Side-chain changes in a minibinder for a Mesorhizobium antitoxin domain

The surface our binder covers is mostly helical, with hydrophobic side chains lying among charged and polar ones. It takes in both ends of the target chain and a stretch in between. The target is an antitoxin Xre/MbcA/ParS-like toxin-binding domain-containing protein from Mesorhizobium, possibly just one domain of it. Every structure and every effect on binding here is computed, and none has been tested by experiment.

Here is the target: MNSPTRGALALDNLELRDRFVSEVPQLTSAEIGAQAGLKTKNPYATAARWKKAGNIFSVQHRGKEYFPAFQFREGRPHPTIKKALGALPPRLSAWQRAFWFMSTNGWLADKAPADMLDDPQSIIAAAEREGEEVVG

And here is the starting binder, 92 residues long: MSEEEKFRERLVSALADLLEMLEEDEEEDKEEFKALTEYVEYLYELIRENPEKEEIIREIRKLKRFIKYYARRKRNHRESFAIMAFLLERFV

Predicted starting complex, target first:
Amino acid sequence: MNSPTRGALALDNLELRDRFVSEVPQLTSAEIGAQAGLKTKNPYATAARWKKAGNIFSVQHRGKEYFPAFQFREGRPHPTIKKALGALPPRLSAWQRAFWFMSTNGWLADKAPADMLDDPQSIIAAAEREGEEVVG
Amino acid sequence: MSEEEKFRERLVSALADLLEMLEEDEEEDKEEFKALTEYVEYLYELIRENPEKEEIIREIRKLKRFIKYYARRKRNHRESFAIMAFLLERFV
């Protein structure tokens, strides 16, 4: 059984996720397929393949799958996304990854990783430093 | 949205994640996880009272110290505690 405090926190979290999906540009699986311009009979195949390969990630919200749009450049995954996902702790949930990319980060001069994709070395270093601090 | 409001939203998200992780891993370390759970709930209630940011940061630092203390002593949950500390790192 959840305490009243846990229930209130869970509701706040749902409202934050509502806001994230509405305010951070998102693509659906079908929109990714359309933007990629690849000829397939399955409009969802491209997003599924890229996600399985670790090139992009999605969040689930209210029974729907959303892909934050910052991951894409000219209809293709930005290569820094795969590098960042590989450097982050492997057990992070999809939502923990989403908020990591959108949160200002002291290792990045208070910029969000989503705004720094053209500097992969800084993003990788930030992601790896978080994982290394447990060993020390 | 103001920077203060963004800070509080991200903290609420992190605290919700911590509670979920504590529920998943509680069985073998029930007293430690219960203490951490109670502290997370306390911190959430503190946030709702709209305290000064410095007070929130002080309490986050205490929570991080508790997490790091247990991470060094509980090998079986070391990765979980590392992720918890990771989620809080942005706030101090």

Mutations always refer to the binder. Each variant is made from, and compared with, the best design so far, which we call the working design.

1. We begin in helix 2 with p.Tyr44Phe, and by the model the variant is much less likely to bind. The tyrosine lies against the target's Thr5, Ala8 and Leu9, and hydrogen-bonds to Asp12 and the Ala8 backbone. With phenylalanine, the binder cannot be placed reliably. Only a hydroxyl is gone, so we infer that its hydrogen bonding helps anchor this helix.

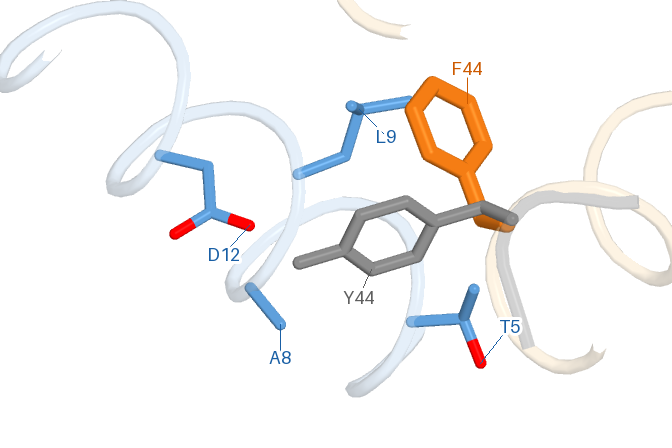
Here p.Tyr44Phe is laid onto the earlier pose, with the old side chain gray, the new one orange, and target Thr5, Ala8, Leu9 and Asp12 blue. Each close-up shows one of several predicted models, with close polar atoms joined by dashes; the discussion ignores those that don't recur across predictions.

2. Next come p.Val12Ile and p.Ser13Asn in helix 1, with p.Glu89His in helix 4. The model finds this combination less likely to bind. Isoleucine keeps the valine's contact with target Leu9 but exchanges Asp12 for Leu16, while asparagine, like serine, rests on target Phe99. Histidine replaces a negative charge near target Glu133 with hydrogen bonds to Glu133 and Trp107. That looks favorable, so the cost may lie in helix 1, but we cannot separate the mutations.

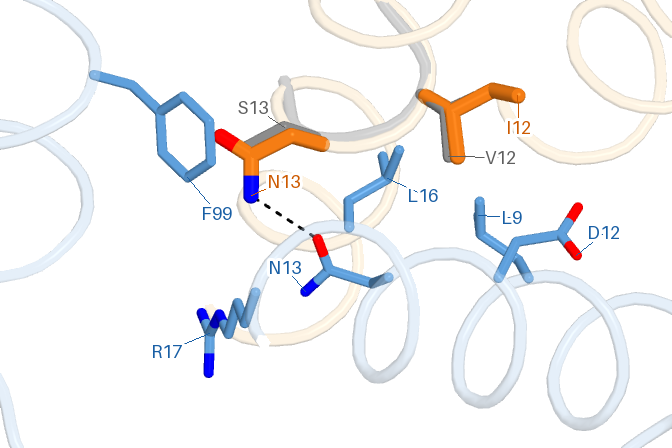
Mutations p.Val12Ile and p.Ser13Asn appear with target Leu9, Asp12, Asn13, Leu16, Arg17 and Phe99.

3. Combining p.Ser80Tyr, p.Ala82Met and p.Ile83Asn in helix 4 leaves the modeled chance of binding about the same. The serine's hydrogen bond to target Arg91 goes, as does the alanine's contact with Val134, and neither larger replacement finds a lasting partner. Asparagine still meets Arg91, as isoleucine did. This part of the interface seems tolerant, but with nothing gained we keep the working design.

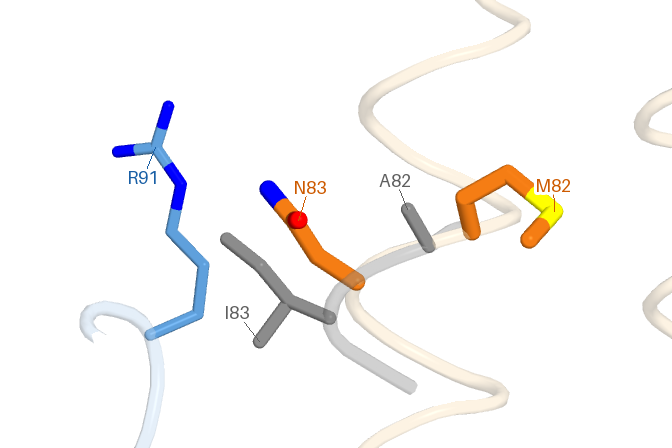
The old binder is laid onto the new pose to show p.Ile83Asn and p.Ala82Met with target Arg91.

4. With p.Glu41His, in helix 2, binding becomes far less likely by the model. The glutamate hydrogen-bonds to target Ser3, lies along Thr5 and Arg6, and forms a salt bridge with that arginine. The histidine variant yields no trustworthy complex, so we have no new contacts to inspect. A mostly neutral ring probably cannot stand in for a carboxylate on a flexible arm.

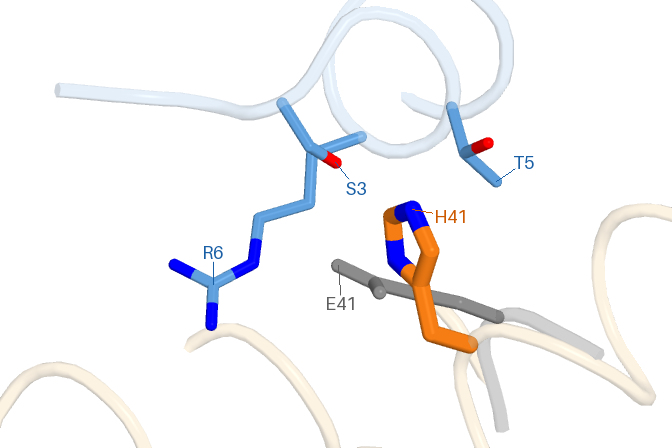
Laid onto the earlier pose, p.Glu41His is shown with target Ser3, Thr5 and Arg6.

5. The single mutation p.Ser13Gln is predicted to be about as likely to bind as the working design. Glutamine sits against target Phe99 just as serine does, and its longer arm finds no new partner. There appears to be room in this spot on helix 1, but no reward for filling it this way. Serine stays.

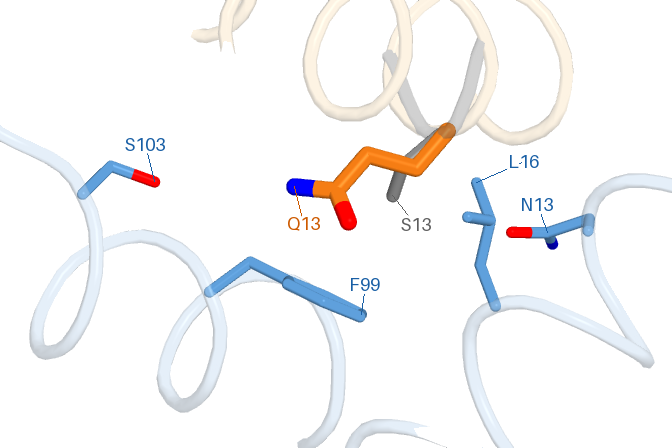
Target Asn13, Leu16, Phe99 and Ser103 are drawn around p.Ser13Gln.

6. For p.Glu89Gln, the model's likelihood of binding is essentially unchanged. The amide removes the negative charge beside target Glu133 and settles against Glu130. We might expect relief from repulsion to help, but that repulsion seems to cost little, and the mutation is not kept.

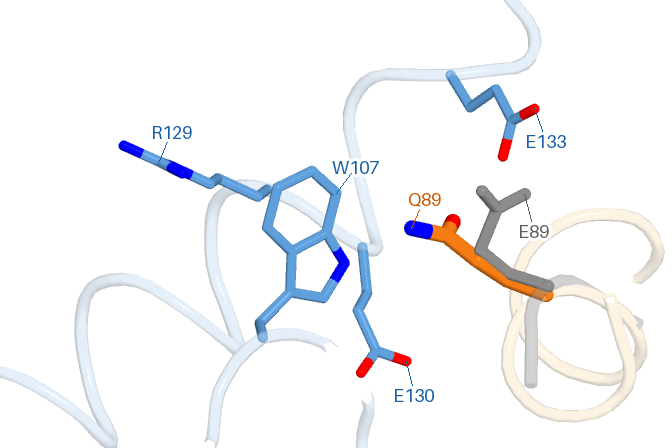
This view shows p.Glu89Gln with target Trp107, Arg129, Glu130 and Glu133.

7. Lengthening an acid in helix 1, p.Asp17Glu, makes binding neither more nor less likely by the model. Aspartate simply touches target Gln96. Glutamate keeps that contact, hydrogen-bonds to Ser93 and Gln96, and reaches a salt bridge with Arg17. Why no gain? The contacts do not tell us, though such bonds may barely repay the water they displace. We keep aspartate.

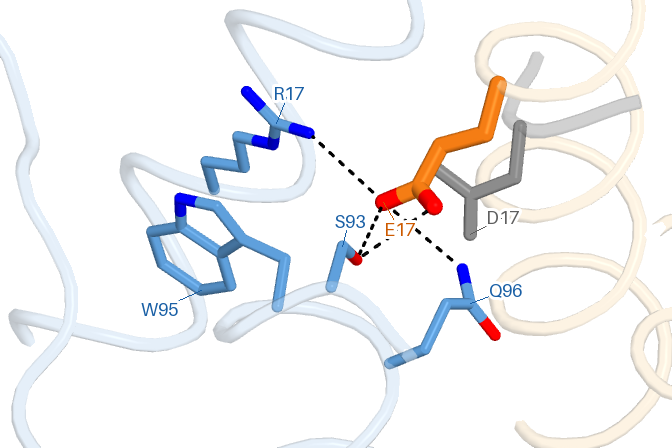
Mutation p.Asp17Glu is drawn beside target Arg17, Ser93, Trp95 and Gln96.

8. Now take p.Arg10Gln and p.Leu15Tyr in helix 1, plus p.Glu41Tyr in helix 2. Together they are less likely to bind, by the model. Glutamine stays near target Ser103 without the arginine's hydrogen bond, and Tyr15 only grazes the target Leu9 that leucine rested on. Tyr41 covers target Met1, Thr5 and Arg6, but loses the Ser3 hydrogen bond and the salt bridge. Variant 4 makes position 41 a suspect, although weaker packing around Leu9 could contribute.

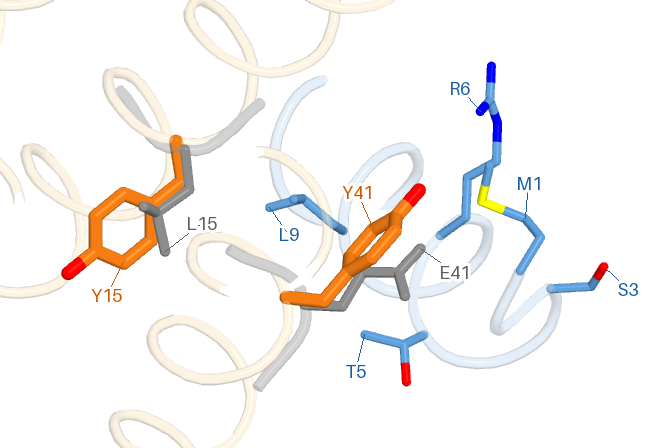
Mutations p.Glu41Tyr and p.Leu15Tyr are seen with target Met1, Ser3, Thr5, Arg6 and Leu9.

9. A variant carrying p.Met1Ile, p.Arg48Lys and p.Glu89Tyr has much the same predicted chance of binding. The binder's first residue, in a loop, and its Arg48, in helix 2, only brush target Arg19 and Ala8 respectively, and their replacements make no consistent contact. Tyrosine leans on target Glu133. Again the like charge disappears without benefit, and our working design is still the starting one.

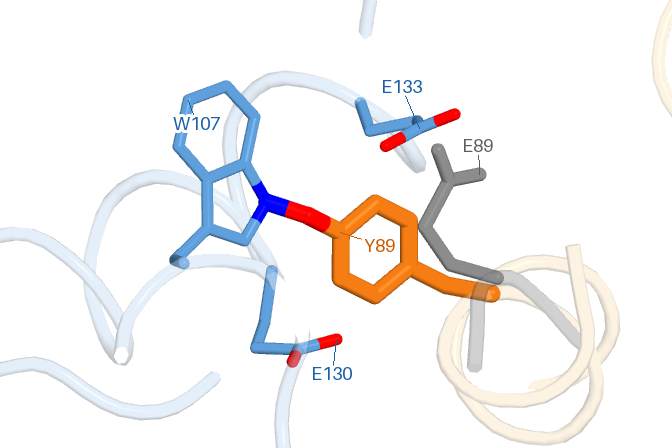
Here p.Glu89Tyr is shown with target Trp107, Glu130 and Glu133.

10. We introduce p.Lys6Met and p.Glu9Met in helix 1 and p.Leu87Met in helix 4, and the model judges the result more likely to bind. Lys6 had no regular partner, whereas Met6 lightly meets target Met102 and Ser103. Met9 keeps the contact with target Leu16 and lies along Arg19, whose salt bridge passes from the binder's Glu9 to its Glu5. Met87 touches target Gln96, as leucine did. Plausibly helix 1 gains hydrophobic contact while keeping a charge pair, but no one mutation can take the credit. All three enter the working design.

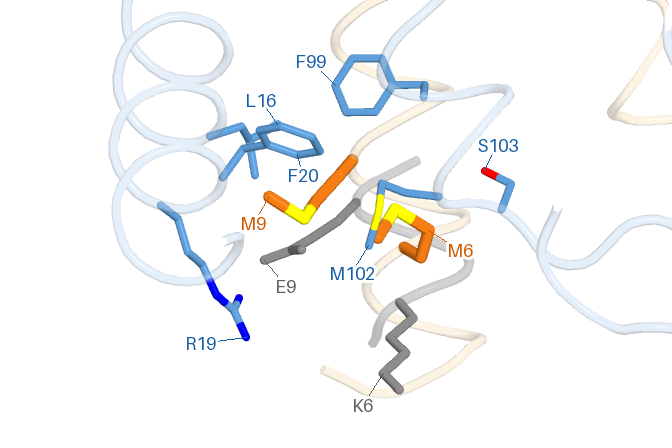
Mutations p.Glu9Met and p.Lys6Met appear with target Leu16, Arg19, Phe20, Phe99, Met102 and Ser103.

11. Adding p.Tyr44Leu, p.Glu89Phe and p.Arg90Thr makes binding much less likely, by the model. Leucine retains only target Leu9 from the tyrosine's broad footprint and cannot hydrogen-bond to Asp12, which now pairs with binder Arg48. In helix 4, phenylalanine gains contact with target Glu133, and threonine touches Glu130 as arginine did. Given variant 1, losing the tyrosine is the likeliest cause.

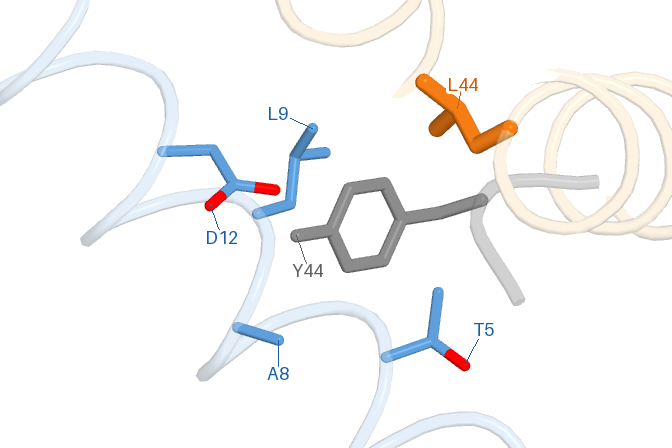
Target Thr5, Ala8, Leu9 and Asp12 are drawn with p.Tyr44Leu.

12. The set p.Tyr44Trp, p.Glu45Gln and p.Phe86Met comes out of the model less likely to bind. Tryptophan preserves the tyrosine's contacts, including the hydrogen bond to target Asp12, which may be why the drop is smaller than with phenylalanine. Next door, glutamine loses the glutamate's hydrogen bond to target Thr5. Met86 in helix 4 keeps target Pro89 and Leu92 but gives up Glu130, and binder Leu15 and Ala16 lose touch with target Leu9. Any of these could matter.

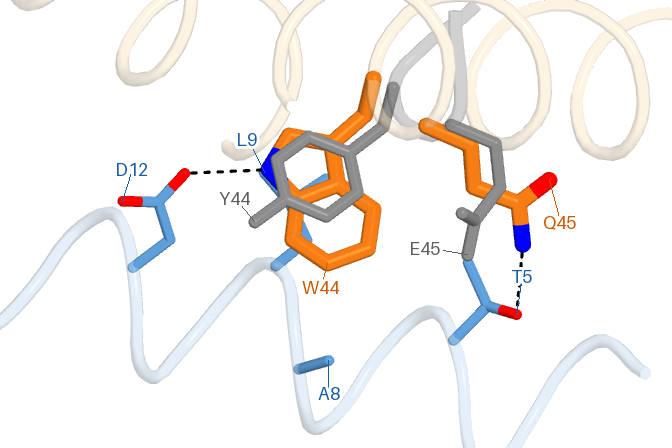
Mutations p.Tyr44Trp and p.Glu45Gln are shown with target Thr5, Ala8, Leu9 and Asp12.

13. With p.Tyr44Phe, p.Glu45Gly and p.Arg48Asp together in helix 2, the variant is far less likely to bind by the model, and no dependable arrangement emerges. The groups that hydrogen-bond to target Asp12 and Thr5 are both gone, and an acid replaces the arginine near Ala8. Glycine may also loosen the helix, but variant 1 suggests that phenylalanine alone could explain the result.

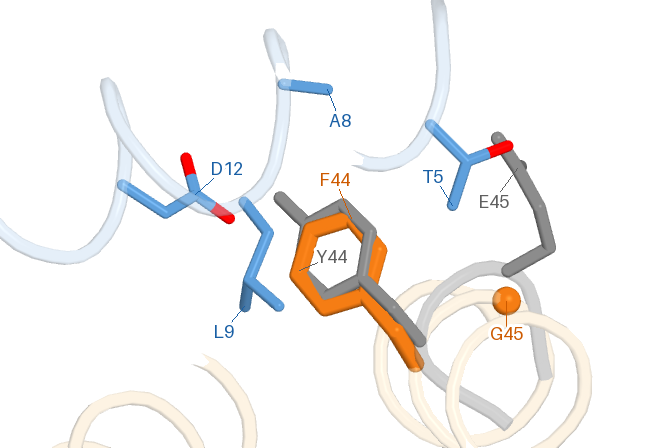
This view places p.Tyr44Phe and p.Glu45Gly beside target Thr5, Ala8, Leu9 and Asp12.

14. The chemically conservative pair p.Glu41Asp and p.Glu45Gln is predicted to be less likely to bind. Aspartate still touches target Thr5 but loses the Ser3 hydrogen bond and the Arg6 salt bridge. Glutamine hydrogen-bonds to Thr5 this time, with less packing than glutamate. Since position 41 keeps its charge, reach appears to matter there, although the second mutation may share the blame.

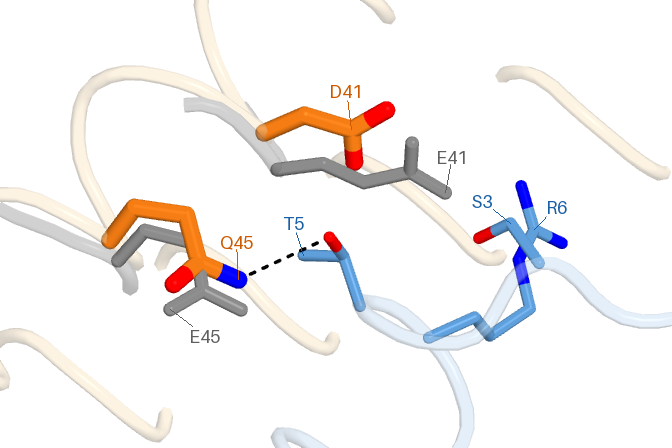
Mutations p.Glu41Asp and p.Glu45Gln are drawn with target Ser3, Thr5 and Arg6.

15. On its own, p.Val12Leu lowers the modeled likelihood of binding. In the working design, valine sits against target Asp12, Asn13 and Leu16. Leucine keeps Leu16 and turns to Leu9, while binder Leu15 and Leu19 lose Leu9 and binder Ala16 loses Asn13. New hydrogen bonds elsewhere do not make up for it. As with isoleucine in variant 2, extra bulk may disturb how helix 1 sits.

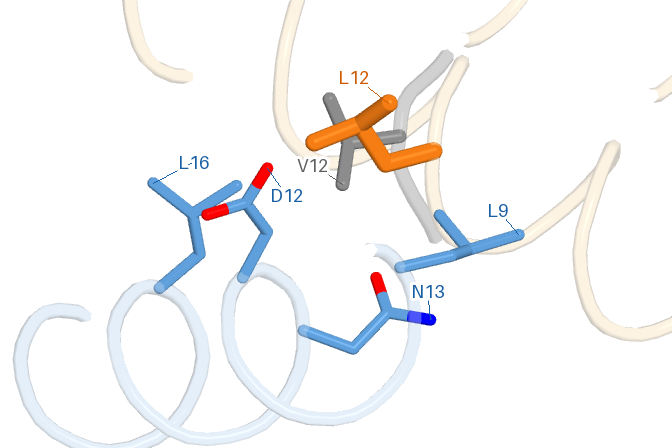
Here p.Val12Leu appears with target Leu9, Asp12, Asn13 and Leu16.

16. For p.Tyr44Asn, the model says binding is much less likely, and it cannot settle on a placement. Asparagine can donate hydrogen bonds, but it is short and has no ring to cover target Thr5, Ala8 and Leu9. The position seems to need both aromatic bulk and a donor that reaches target Asp12.

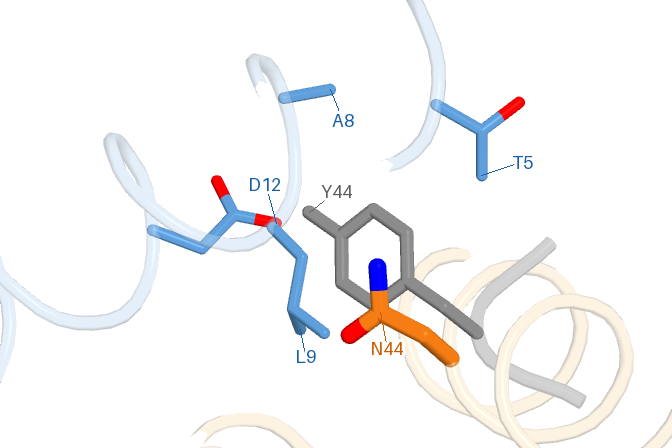
Mutation p.Tyr44Asn is shown with target Thr5, Ala8, Leu9 and Asp12.

17. Pairing p.Leu19Tyr in helix 1 with p.Glu89His in helix 4 gives a design more likely to bind, by the model. Tyrosine keeps the leucine's contacts with target Arg6 and Leu9 and adds a hydrogen bond to Ser3. Histidine meets target Glu133, where glutamate had no stable contact. The gain comes even though binder Glu41 loses its salt bridge to Arg6, so that bridge seems dispensable. Earlier changes at position 89 brought no benefit, which points toward the tyrosine without isolating it. Both mutations join the working design.

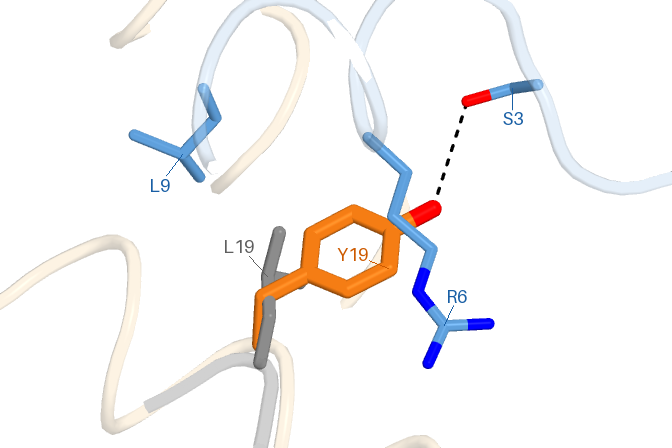
Target Ser3, Arg6 and Leu9 are drawn with p.Leu19Tyr.

18. Trimming helix 1 with p.Arg10Ala makes the binder more likely to bind, by the model. Arginine touches target Phe99 and hydrogen-bonds to Ser103, while alanine keeps only Phe99. Around it, binder Met6 gains Phe99, Met9 gains target Arg19, and Ser13 gains target Leu16. We infer that a small side chain lets the helix settle closer, outweighing the lost hydrogen bond and a few polar contacts lost elsewhere. We keep the alanine.

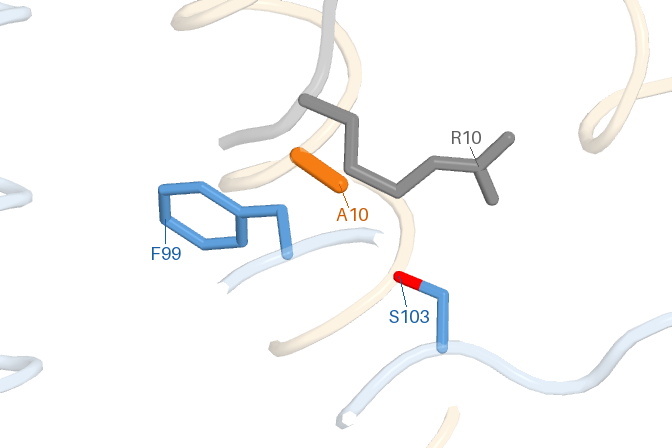
Mutation p.Arg10Ala is seen with target Phe99 and Ser103.

That brings us to the best design of the series: MSEEEMFRMALVSALADLYEMLEEDEEEDKEEFKALTEYVEYLYELIRENPEKEEIIREIRKLKRFIKYYARRKRNHRESFAIMAFMLHRFV

It carries p.Lys6Met, p.Glu9Met, p.Arg10Ala, p.Leu19Tyr, p.Leu87Met and p.Glu89His. By the model it is far more likely to bind than the starting design, and its interface is predicted with confidence.

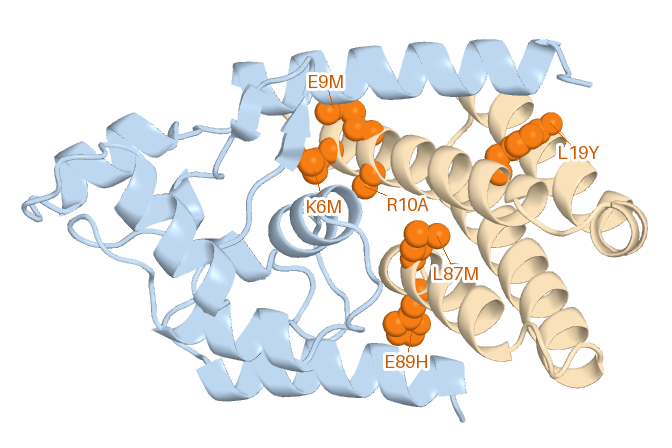
The whole final complex shows the target in pale blue, the binder in pale orange, and side chains that differ from the start as orange spheres.

So what does this target want from a binder? In helix 2, the predictions favor Tyr44, with a ring over the target's first helix and a hydroxyl reaching Asp12. They also favor a full-length glutamate at position 41, bonding to target Ser3. Every variant that replaces either one fares worse. Binder Glu45, against target Thr5, is worth keeping, though it is never tested alone.

In helix 1, they favor nonpolar side chains toward target Leu16, Phe20, Phe99 and Met102: methionines at binder positions 6 and 9, introduced together, and a small alanine at 10. Position 12 does best with valine, and Tyr19 offers both packing and a hydrogen bond to target Ser3.

In helix 4, binder Phe86 lies among target Leu88, Pro89, Leu92 and Trp100, and His89 bonds to target Trp107 and Glu133, though neither has an isolated benefit. Positions 80, 82, 83 and 89 appear forgiving. Above all, the predictions advise against stripping the ring or donor from position 44, shortening or replacing the acid at 41, adding bulk at 10 or 12, and assuming that another polar contact must improve a design.